# A minibinder against a phosphogluconate dehydrogenase domain protein

Our target is a protein from Pseudomonadota, annotated as containing a putative C-terminal domain of NAD-binding phosphogluconate dehydrogenase. The chain we have may be just one domain of it.

Here is the target: MLLGGVRANALARALTDWGMDAKVVSDRIGVASAIKMCRSVMIKGLEALVIESYSTARAYGVEDHVLPTLQETFPGIDWSAQGAYFFSRVAQHGQRRAEEMRESAHTVREAGFEPFMAAAIAEKQQWVADQAKAGVLAGVPKGAPWQAYADALLAAGKP

And here is our starting binder, 93 residues long: SNLREEYEAELDRIVARIEAATEPDGPGDRAARRFLRKVRRARRRSKRKVAKIAEKYGDDDDPDDRMDAKIDYEIVVLELYLPIILEAQELLN

Folding the sequences together gives this model.
């Protein structure tokens, strides 16, 4: 269980420390939110990177060279299966992901960093959501390989 | 058991202790009634927020969405229940 890394032990301590104030409550909420936002940058960032990288590789016809190199460098990930999963998740939930990434960008800025990546991720997620709303992905069946998604997005014809 | 269930159970125990220690029209009755109203409001707000979280993530059995939802549920508990529990500690002392 994550509550800024806090678990039942932290709750028991709070119940014992009878003077706990609103600042401690606010700090714990802030930690839990930060954990979620930092996690979102990585997870939704990988989705956006895969969509951009694989679709570009598909457009040049080089995916059979690119994906094996990813597999060699990161052997603990099934990049073909991960690609299909990431494309399908953004196709289904891209609007929510884009909104979450805008919130994450705010968190990154509050930490003192310009959120170049979080903002770019939000734009990519939004673009896929817009394509889905326009019906571009309607012909892609459930369980389709990543290439089916990429081909549909490329046929929509726009960077 | 998830964290929200644990906090709900703790609130139940606190309410029971307050009700047992307070007589109608006795000392502290007004303060106890005020506190119990806060608890009822927090539970209503919690139910609404939990329903919105469930709607946001739908019925999709996705491990990533489940983790996001779990964190969102935890935030609800911290926002609405933890302050009530802290207040109860002072009231019962």
């Amino acid at each position: 269980m994550l509550l800024g890394g806090v678990r039942a032990n932290a709750l028991a301590r709070a119940l014992t420390d009878w003077g706990m104030d609103a600042k401690v409550v606010s700090d714990r909420i802030g930690v839990a939110s930060a954990i979620k936002m930092c996690r979102s940058v990585m997870i939704k960032g990988l989705e956006a990177l895969v969509i951009e990288s694989y679709s570009t590789a598909r457009a040049y016809g080089v995916e059979d060279h690119v994906l094996p190199t990813l597999q060699e460098t990161f052997p603990g990930i099934d990049w073909s299966a991960q690609g299909a999963y990431f494309f399908s998740r953004v196709a289904q939930h891209g609007q929510r992901r884009a909104e979450e990434m805008r919130e994450s960008a705010h968190t990154v800025r509050e930490a003192g960093f310009e959120p170049f990546m979080a903002a770019a991720i939000a734009e990519k997620q939004q673009w896929v959501a817009d394509q889905a709303k326009a019906g571009v992905l309607a012909g892609v069946p459930k369980g389709a390989p990543w290439q089916a998604y990429a081909d549909a997005l490329l046929a929509a014809g726009k960077p | 058991s998830n964290l929200r269930e644990e906090y709900e159970a703790e609130l139940d125990r606190i309410v029971a202790r307050i009700e047992a220690a307070t007589e109608p029209d006795g000392p502290g009755d007004r303060a106890a009634r005020r506190f119990l109203r806060k608890v009822r409001r927090a539970r209503r707000r919690s139910k609404r927020k939990v329903a919105k979280i469930a709607e946001k993530y739908g019925d999709d059995d996705d491990p990533d969405d489940r983790m996001d939802a779990k964190i969102d549920y935890e935030i609800v508990v911290l926002e609405l229940y933890l302050p009530i529990i802290l207040e109860a500690q002072e009231l019962l002392n």

The site is mostly helical. It runs from target W18, V25, I29 and A32 to a basic cluster that includes K36, R39, K44, R89, R96 and R97. All the structures and outcomes here come from computation, and none from experiment.

Each step makes one change to the parent, the best design so far. Try calling each outcome as we go.

## The binder's second helix and the tip of its third

We begin with K49L, at a second-helix lysine with no stable target contact. It comes out behind in the prediction. Leucine finds no partner either, and although the binder shifts position, the contacts don't explain the loss.

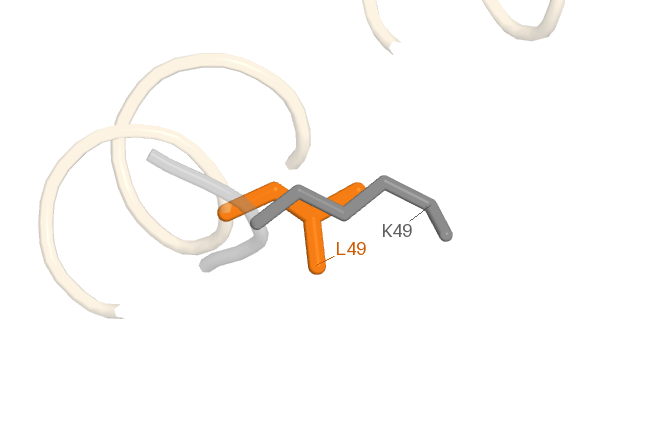
K49L, with the old side chain gray and the new one orange; target residues would be blue, but none is close enough to draw. Throughout, dashed lines are the polar contacts of just the one model drawn; only those that persist from model to model count as bonds in the text.

Next is Y57K, where the binder's tyrosine hydrogen-bonds to target K36 and rests against R96. This falls far behind the parent. The prediction can no longer place the binder confidently, perhaps because we have both removed a ring and put a positive charge among basic residues.

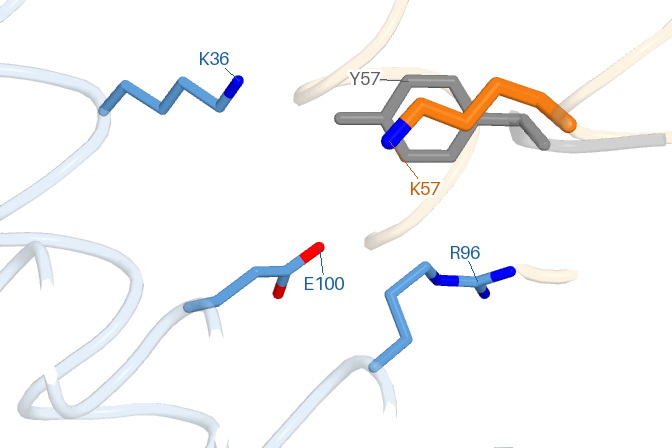
Y57K, with target K36, R96 and E100.

Near the tip of the third helix, E90K replaces a glutamate that only grazes target W18. The change comes out ahead, and we carry it forward. The lysine lies against target D17 and forms a salt bridge with D21, so positive charge probably suits this acidic spot.

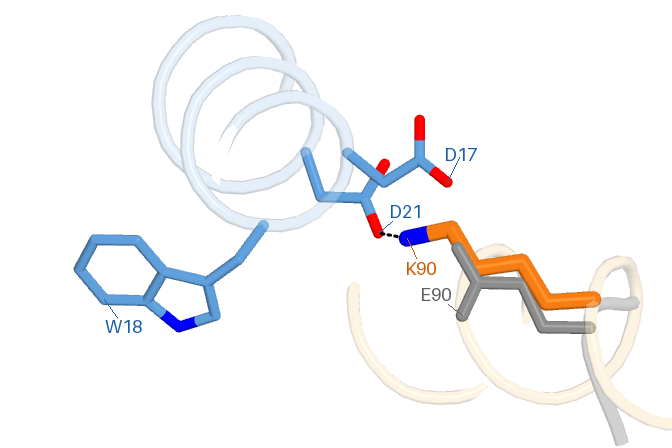
E90K, with target D17, W18 and D21.

Y57L returns to the tyrosine, which in this parent leans on target R96. The prediction puts it behind. Leucine makes no lasting contact, though binder D65 gains a salt bridge to target R97. Both replacements of Y57 suggest that the ring's reach and flat face matter.

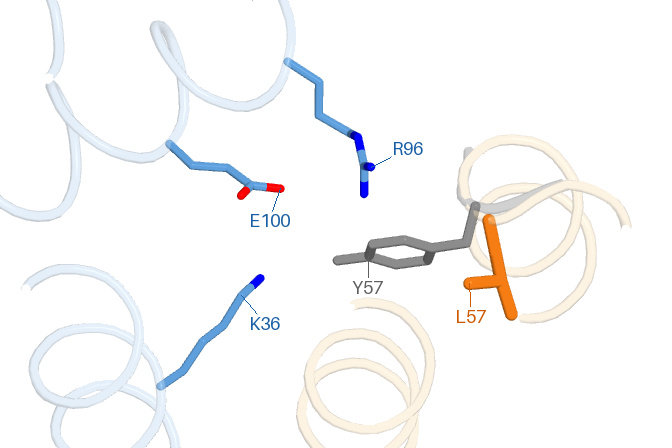
Y57L, with target K36, R96 and E100.

Now take K90M, at the lysine touching target D17 and paired with D21. It trails the parent. Methionine still meets D17 but cannot form the salt bridge, which supports charge as the source of lysine's advantage.

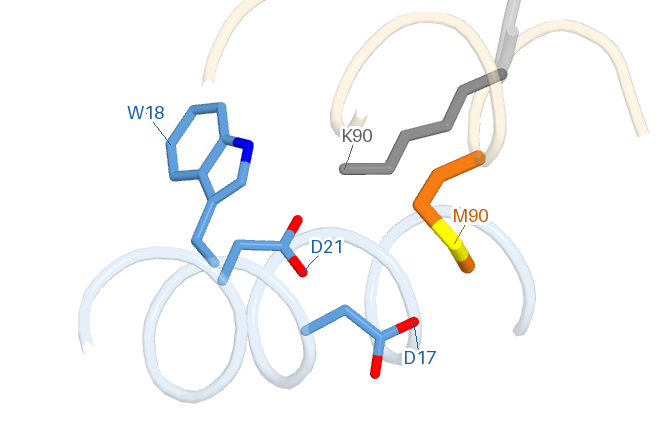
K90M, with target D17, W18 and D21.

## Along the third helix and into the basic cluster

M67E replaces a binder methionine lying against target R39. It comes out ahead in the prediction and joins E90K in the parent. Glutamate keeps that contact, without forming a salt bridge. Binder D65 gains a bridge to target R97, while binder D64 loses a backbone hydrogen bond to R39. Plausibly, extra negative charge suits this positive neighborhood.

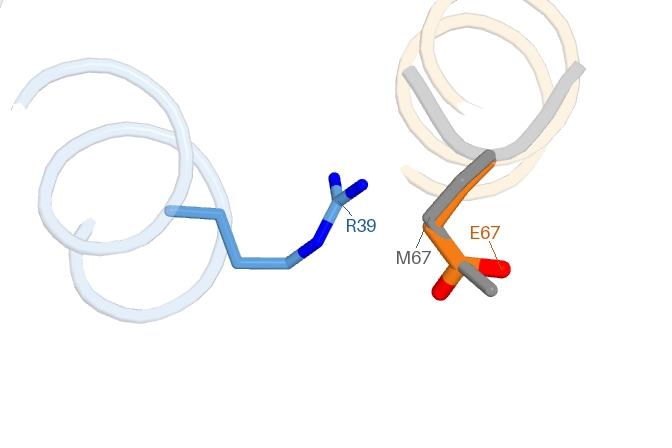
M67E, with target R39.

N93S changes the binder's terminal residue, which has no regular target partner. The result is level with the parent, so we keep asparagine. Serine is equally unengaged.

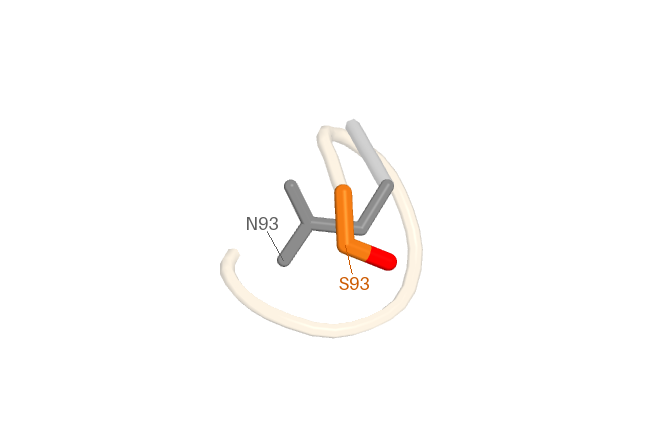
N93S, with no target residue near enough to draw.

What about L86A, which shortens a leucine resting on target D21? It lands far behind. Alanine loses the contact, the binder moves, and binder D64 gives up its salt bridge to target K44. The leucine's bulk may help seat the whole helix.

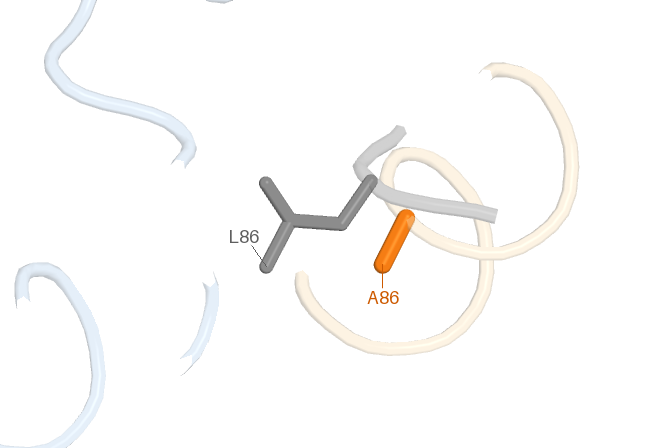
L86A, with the old binder overlaid on the new pose and no target residue in drawing range.

Over on the second helix, K56D reverses the charge of a lysine that touches target R96 and sits near the similarly charged K36. The prediction puts this far behind. Aspartate makes a backbone hydrogen bond with R96, and binder D62 meets target Y85, but the binder shifts and its Y57 loses a hydrogen bond to K36. Lysine's long chain may be worth more than relief from repulsion.

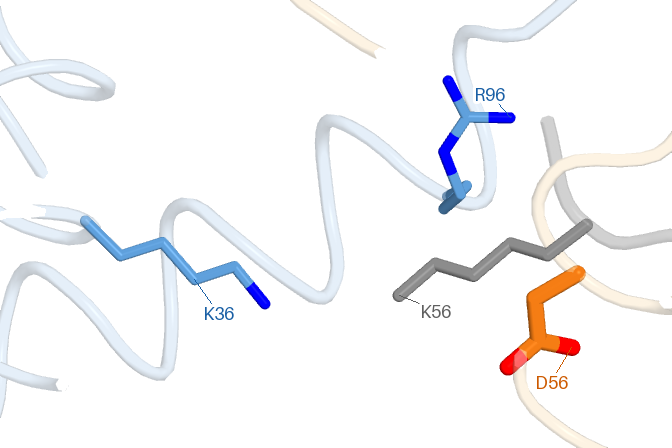
K56D, with target K36 and R96.

L82M changes a third-helix leucine that contacts target V25. It comes out behind. Methionine still reaches V25, but the binder repositions, with its Y57 gaining a hydrogen bond to target E100 and its D60 losing one to target H93. Perhaps branched leucine holds the helix in place better.

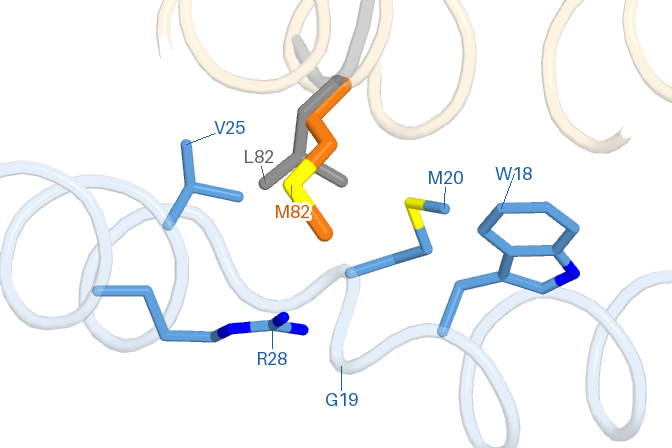
L82M, with the old binder overlaid on the new pose, beside target W18, M20, V25 and R28.

I71M puts methionine where isoleucine sits against target A32 and K36. The parent stays ahead. Methionine trades A32 for target R39, and among other rearrangements, binder Y57 and D68 lose contacts with K36. Compact isoleucine seems the better fit beside the small alanine.

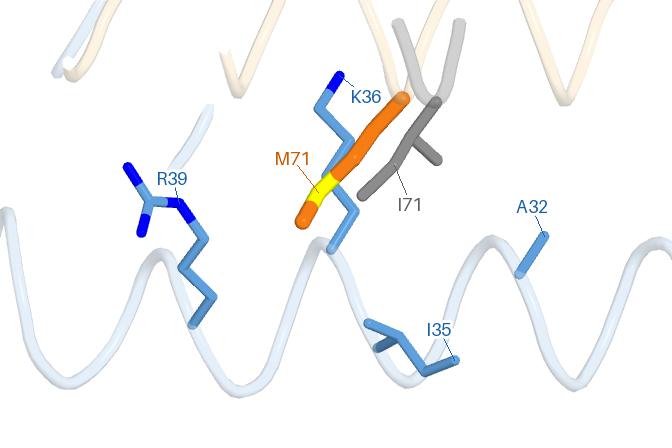
I71M, with target A32, I35, K36 and R39.

D64L removes an aspartate that bridges to target R39 and K44 and touches I43. This one finishes behind. Leucine meets target I43 and Y85 and makes a backbone hydrogen bond to R39. Binder D62 also reaches Y85, while binder D60 loses its hydrogen bond to target H93. The added packing apparently cannot repay the lost salt bridges.

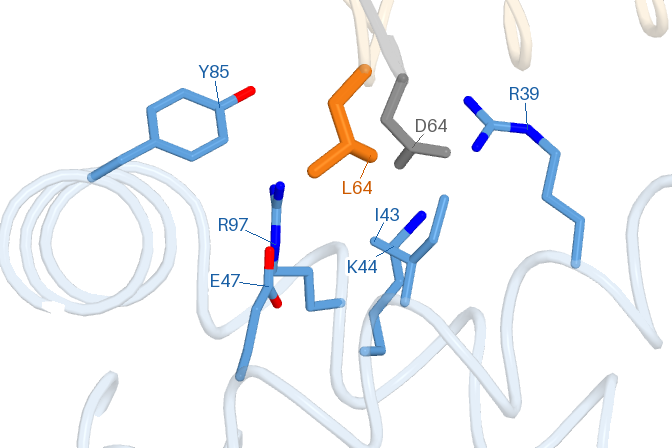
D64L, with target R39, I43, K44 and Y85.

## Around target V25, W18 and R7

P83E replaces a proline within the third helix that touches target V25. It comes out ahead in the prediction and becomes the parent. Glutamate itself has no steady partner, but the binder settles differently. Its R17 and I18 now meet target W18, and its D25 pairs with target R7. In exchange, binder Y57 and D60 lose hydrogen bonds to target K36 and H93, and binder D64 loses its bridge to target K44. Removing proline may relax the helix and let the binder reach further along the site.

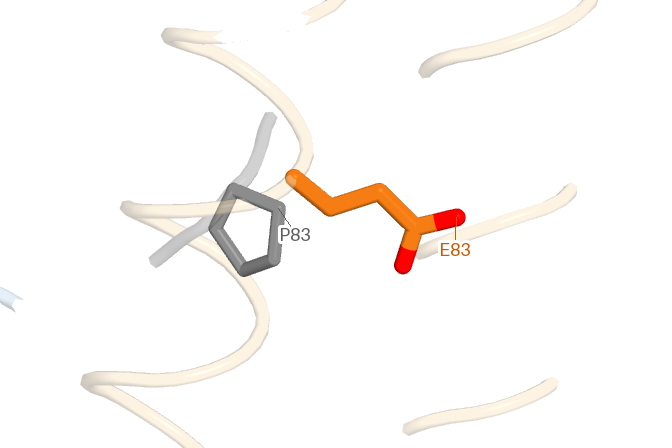
P83E, with the old binder overlaid on the new pose and no target residue close enough to show.

I85V trims a binder isoleucine that contacts target M20, D21, A22 and V25. The two designs come out about even, and the parent stands. Valine keeps only A22, and binder D60 leaves target H93, so those lost contacts seem dispensable.

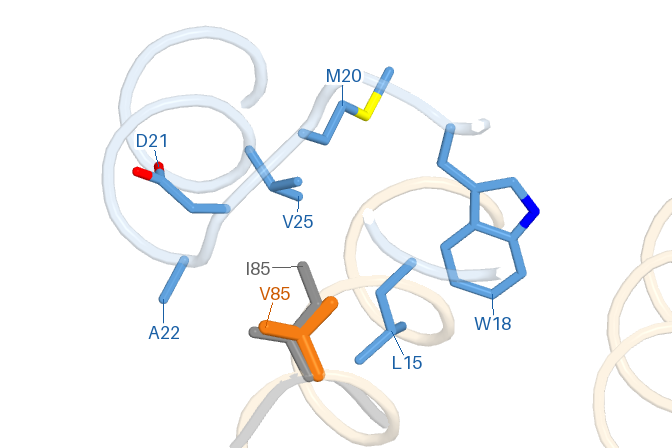
I85V, with target M20, D21, A22 and V25.

In a binder loop, D25K reverses the charge of the aspartate paired with target R7. The prediction is essentially unchanged, and aspartate stays. Lysine only brushes R7. Elsewhere, binder Y57 regains its bond to target K36, while binder D60 and D65 each lose a salt bridge. The R7 pairing appears to be optional.

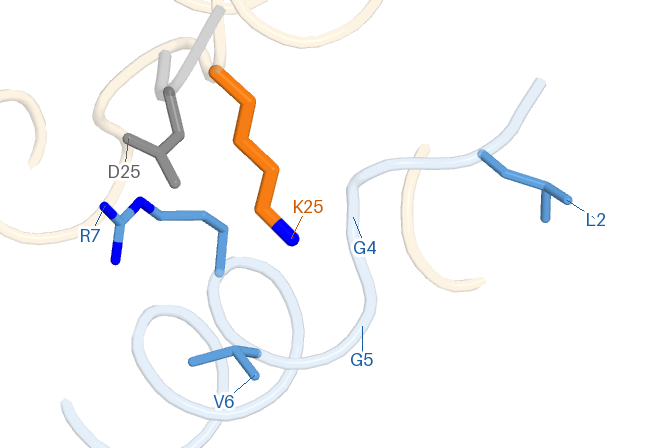
D25K, with target L2, V6 and R7.

E79Y replaces a third-helix glutamate that just skims target I29. It runs level with the parent and is not kept. Tyrosine settles against I29 and binder Y81 reaches target V25, but binder D60 loses contacts with target H93 and R96. The gains and losses may cancel.

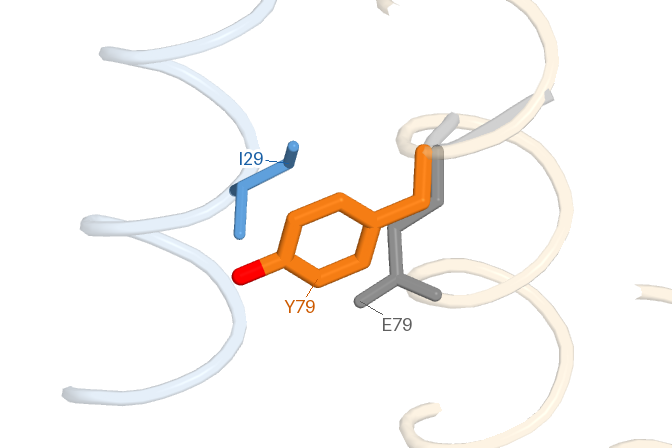
E79Y, with target I29.

G26I adds a side chain at a loop glycine with no persistent target contact. We get roughly a tie, so glycine remains. Isoleucine touches target R7 while binder D25 loses its bridge there, possibly an even trade, although contacts also change further away.

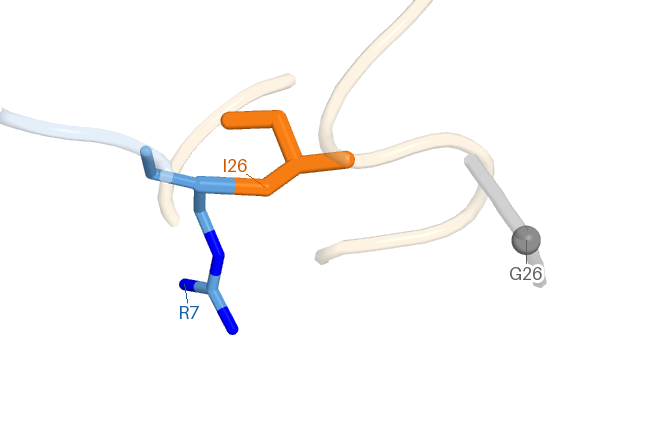
G26I, with the old binder overlaid on the new pose, beside target R7.

G28K changes another unengaged glycine in that loop. It comes out neither ahead nor behind, leaving the parent in place. Despite small rearrangements elsewhere, lysine finds no partner, which probably explains the draw.

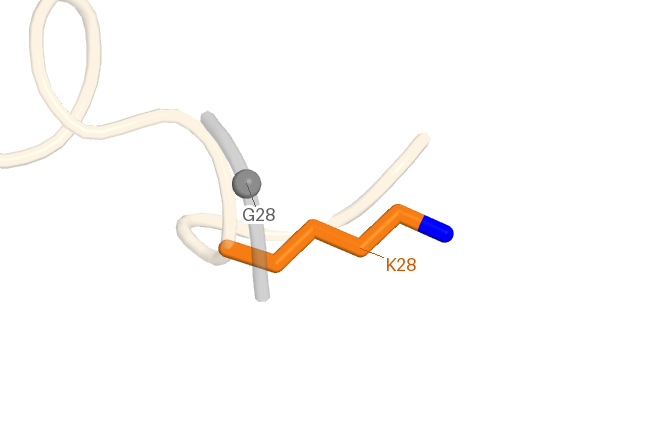
G28K, with the old binder overlaid on the new pose and no target residue near enough to show.

## What this target wants from a binder

The best design carries E90K, M67E and P83E. It comes out far ahead of the start in the prediction, with a confidently modelled interface.

Here is its sequence: SNLREEYEAELDRIVARIEAATEPDGPGDRAARRFLRKVRRARRRSKRKVAKIAEKYGDDDDPDDREDAKIDYEIVVLELYLEIILEAQKLLN

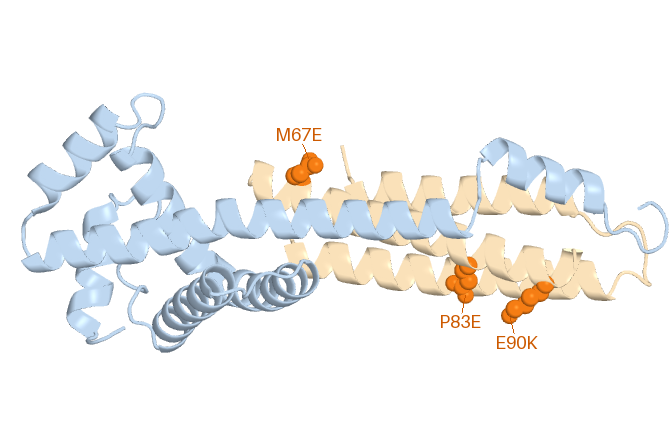
The final complex, with the target pale blue, the binder pale orange and side chains that differ from the start as orange spheres.

The predictions favor acidic side chains facing the target's basic cluster. Binder D60, D62, D64, D65, D68 and D72 supply salt bridges, with E67 alongside. Against target R96, they favor the binder's long K56 and aromatic Y57.

Along the third helix, branched hydrophobic residues carry the packing: binder I71, I75, L78, L82 and I85. Target W18 is met by binder I14, R17, I18 and Y81, and target L11 by binder F35 and L92. Many of these positions go untested here.

The predictions also favor glutamate over proline at binder position 83, leucine at 86 and lysine at 90. None of these has a steady contact in the final model, and the latter two preferences come from steps before P83E reseats the binder.

What they suggest avoiding in the binder is replacing the ring at 57, putting aspartate at 56, removing the charge at 64, shrinking 86, or using methionine at 71 or 82. The changes tried in the loop near target R7 make little predicted difference.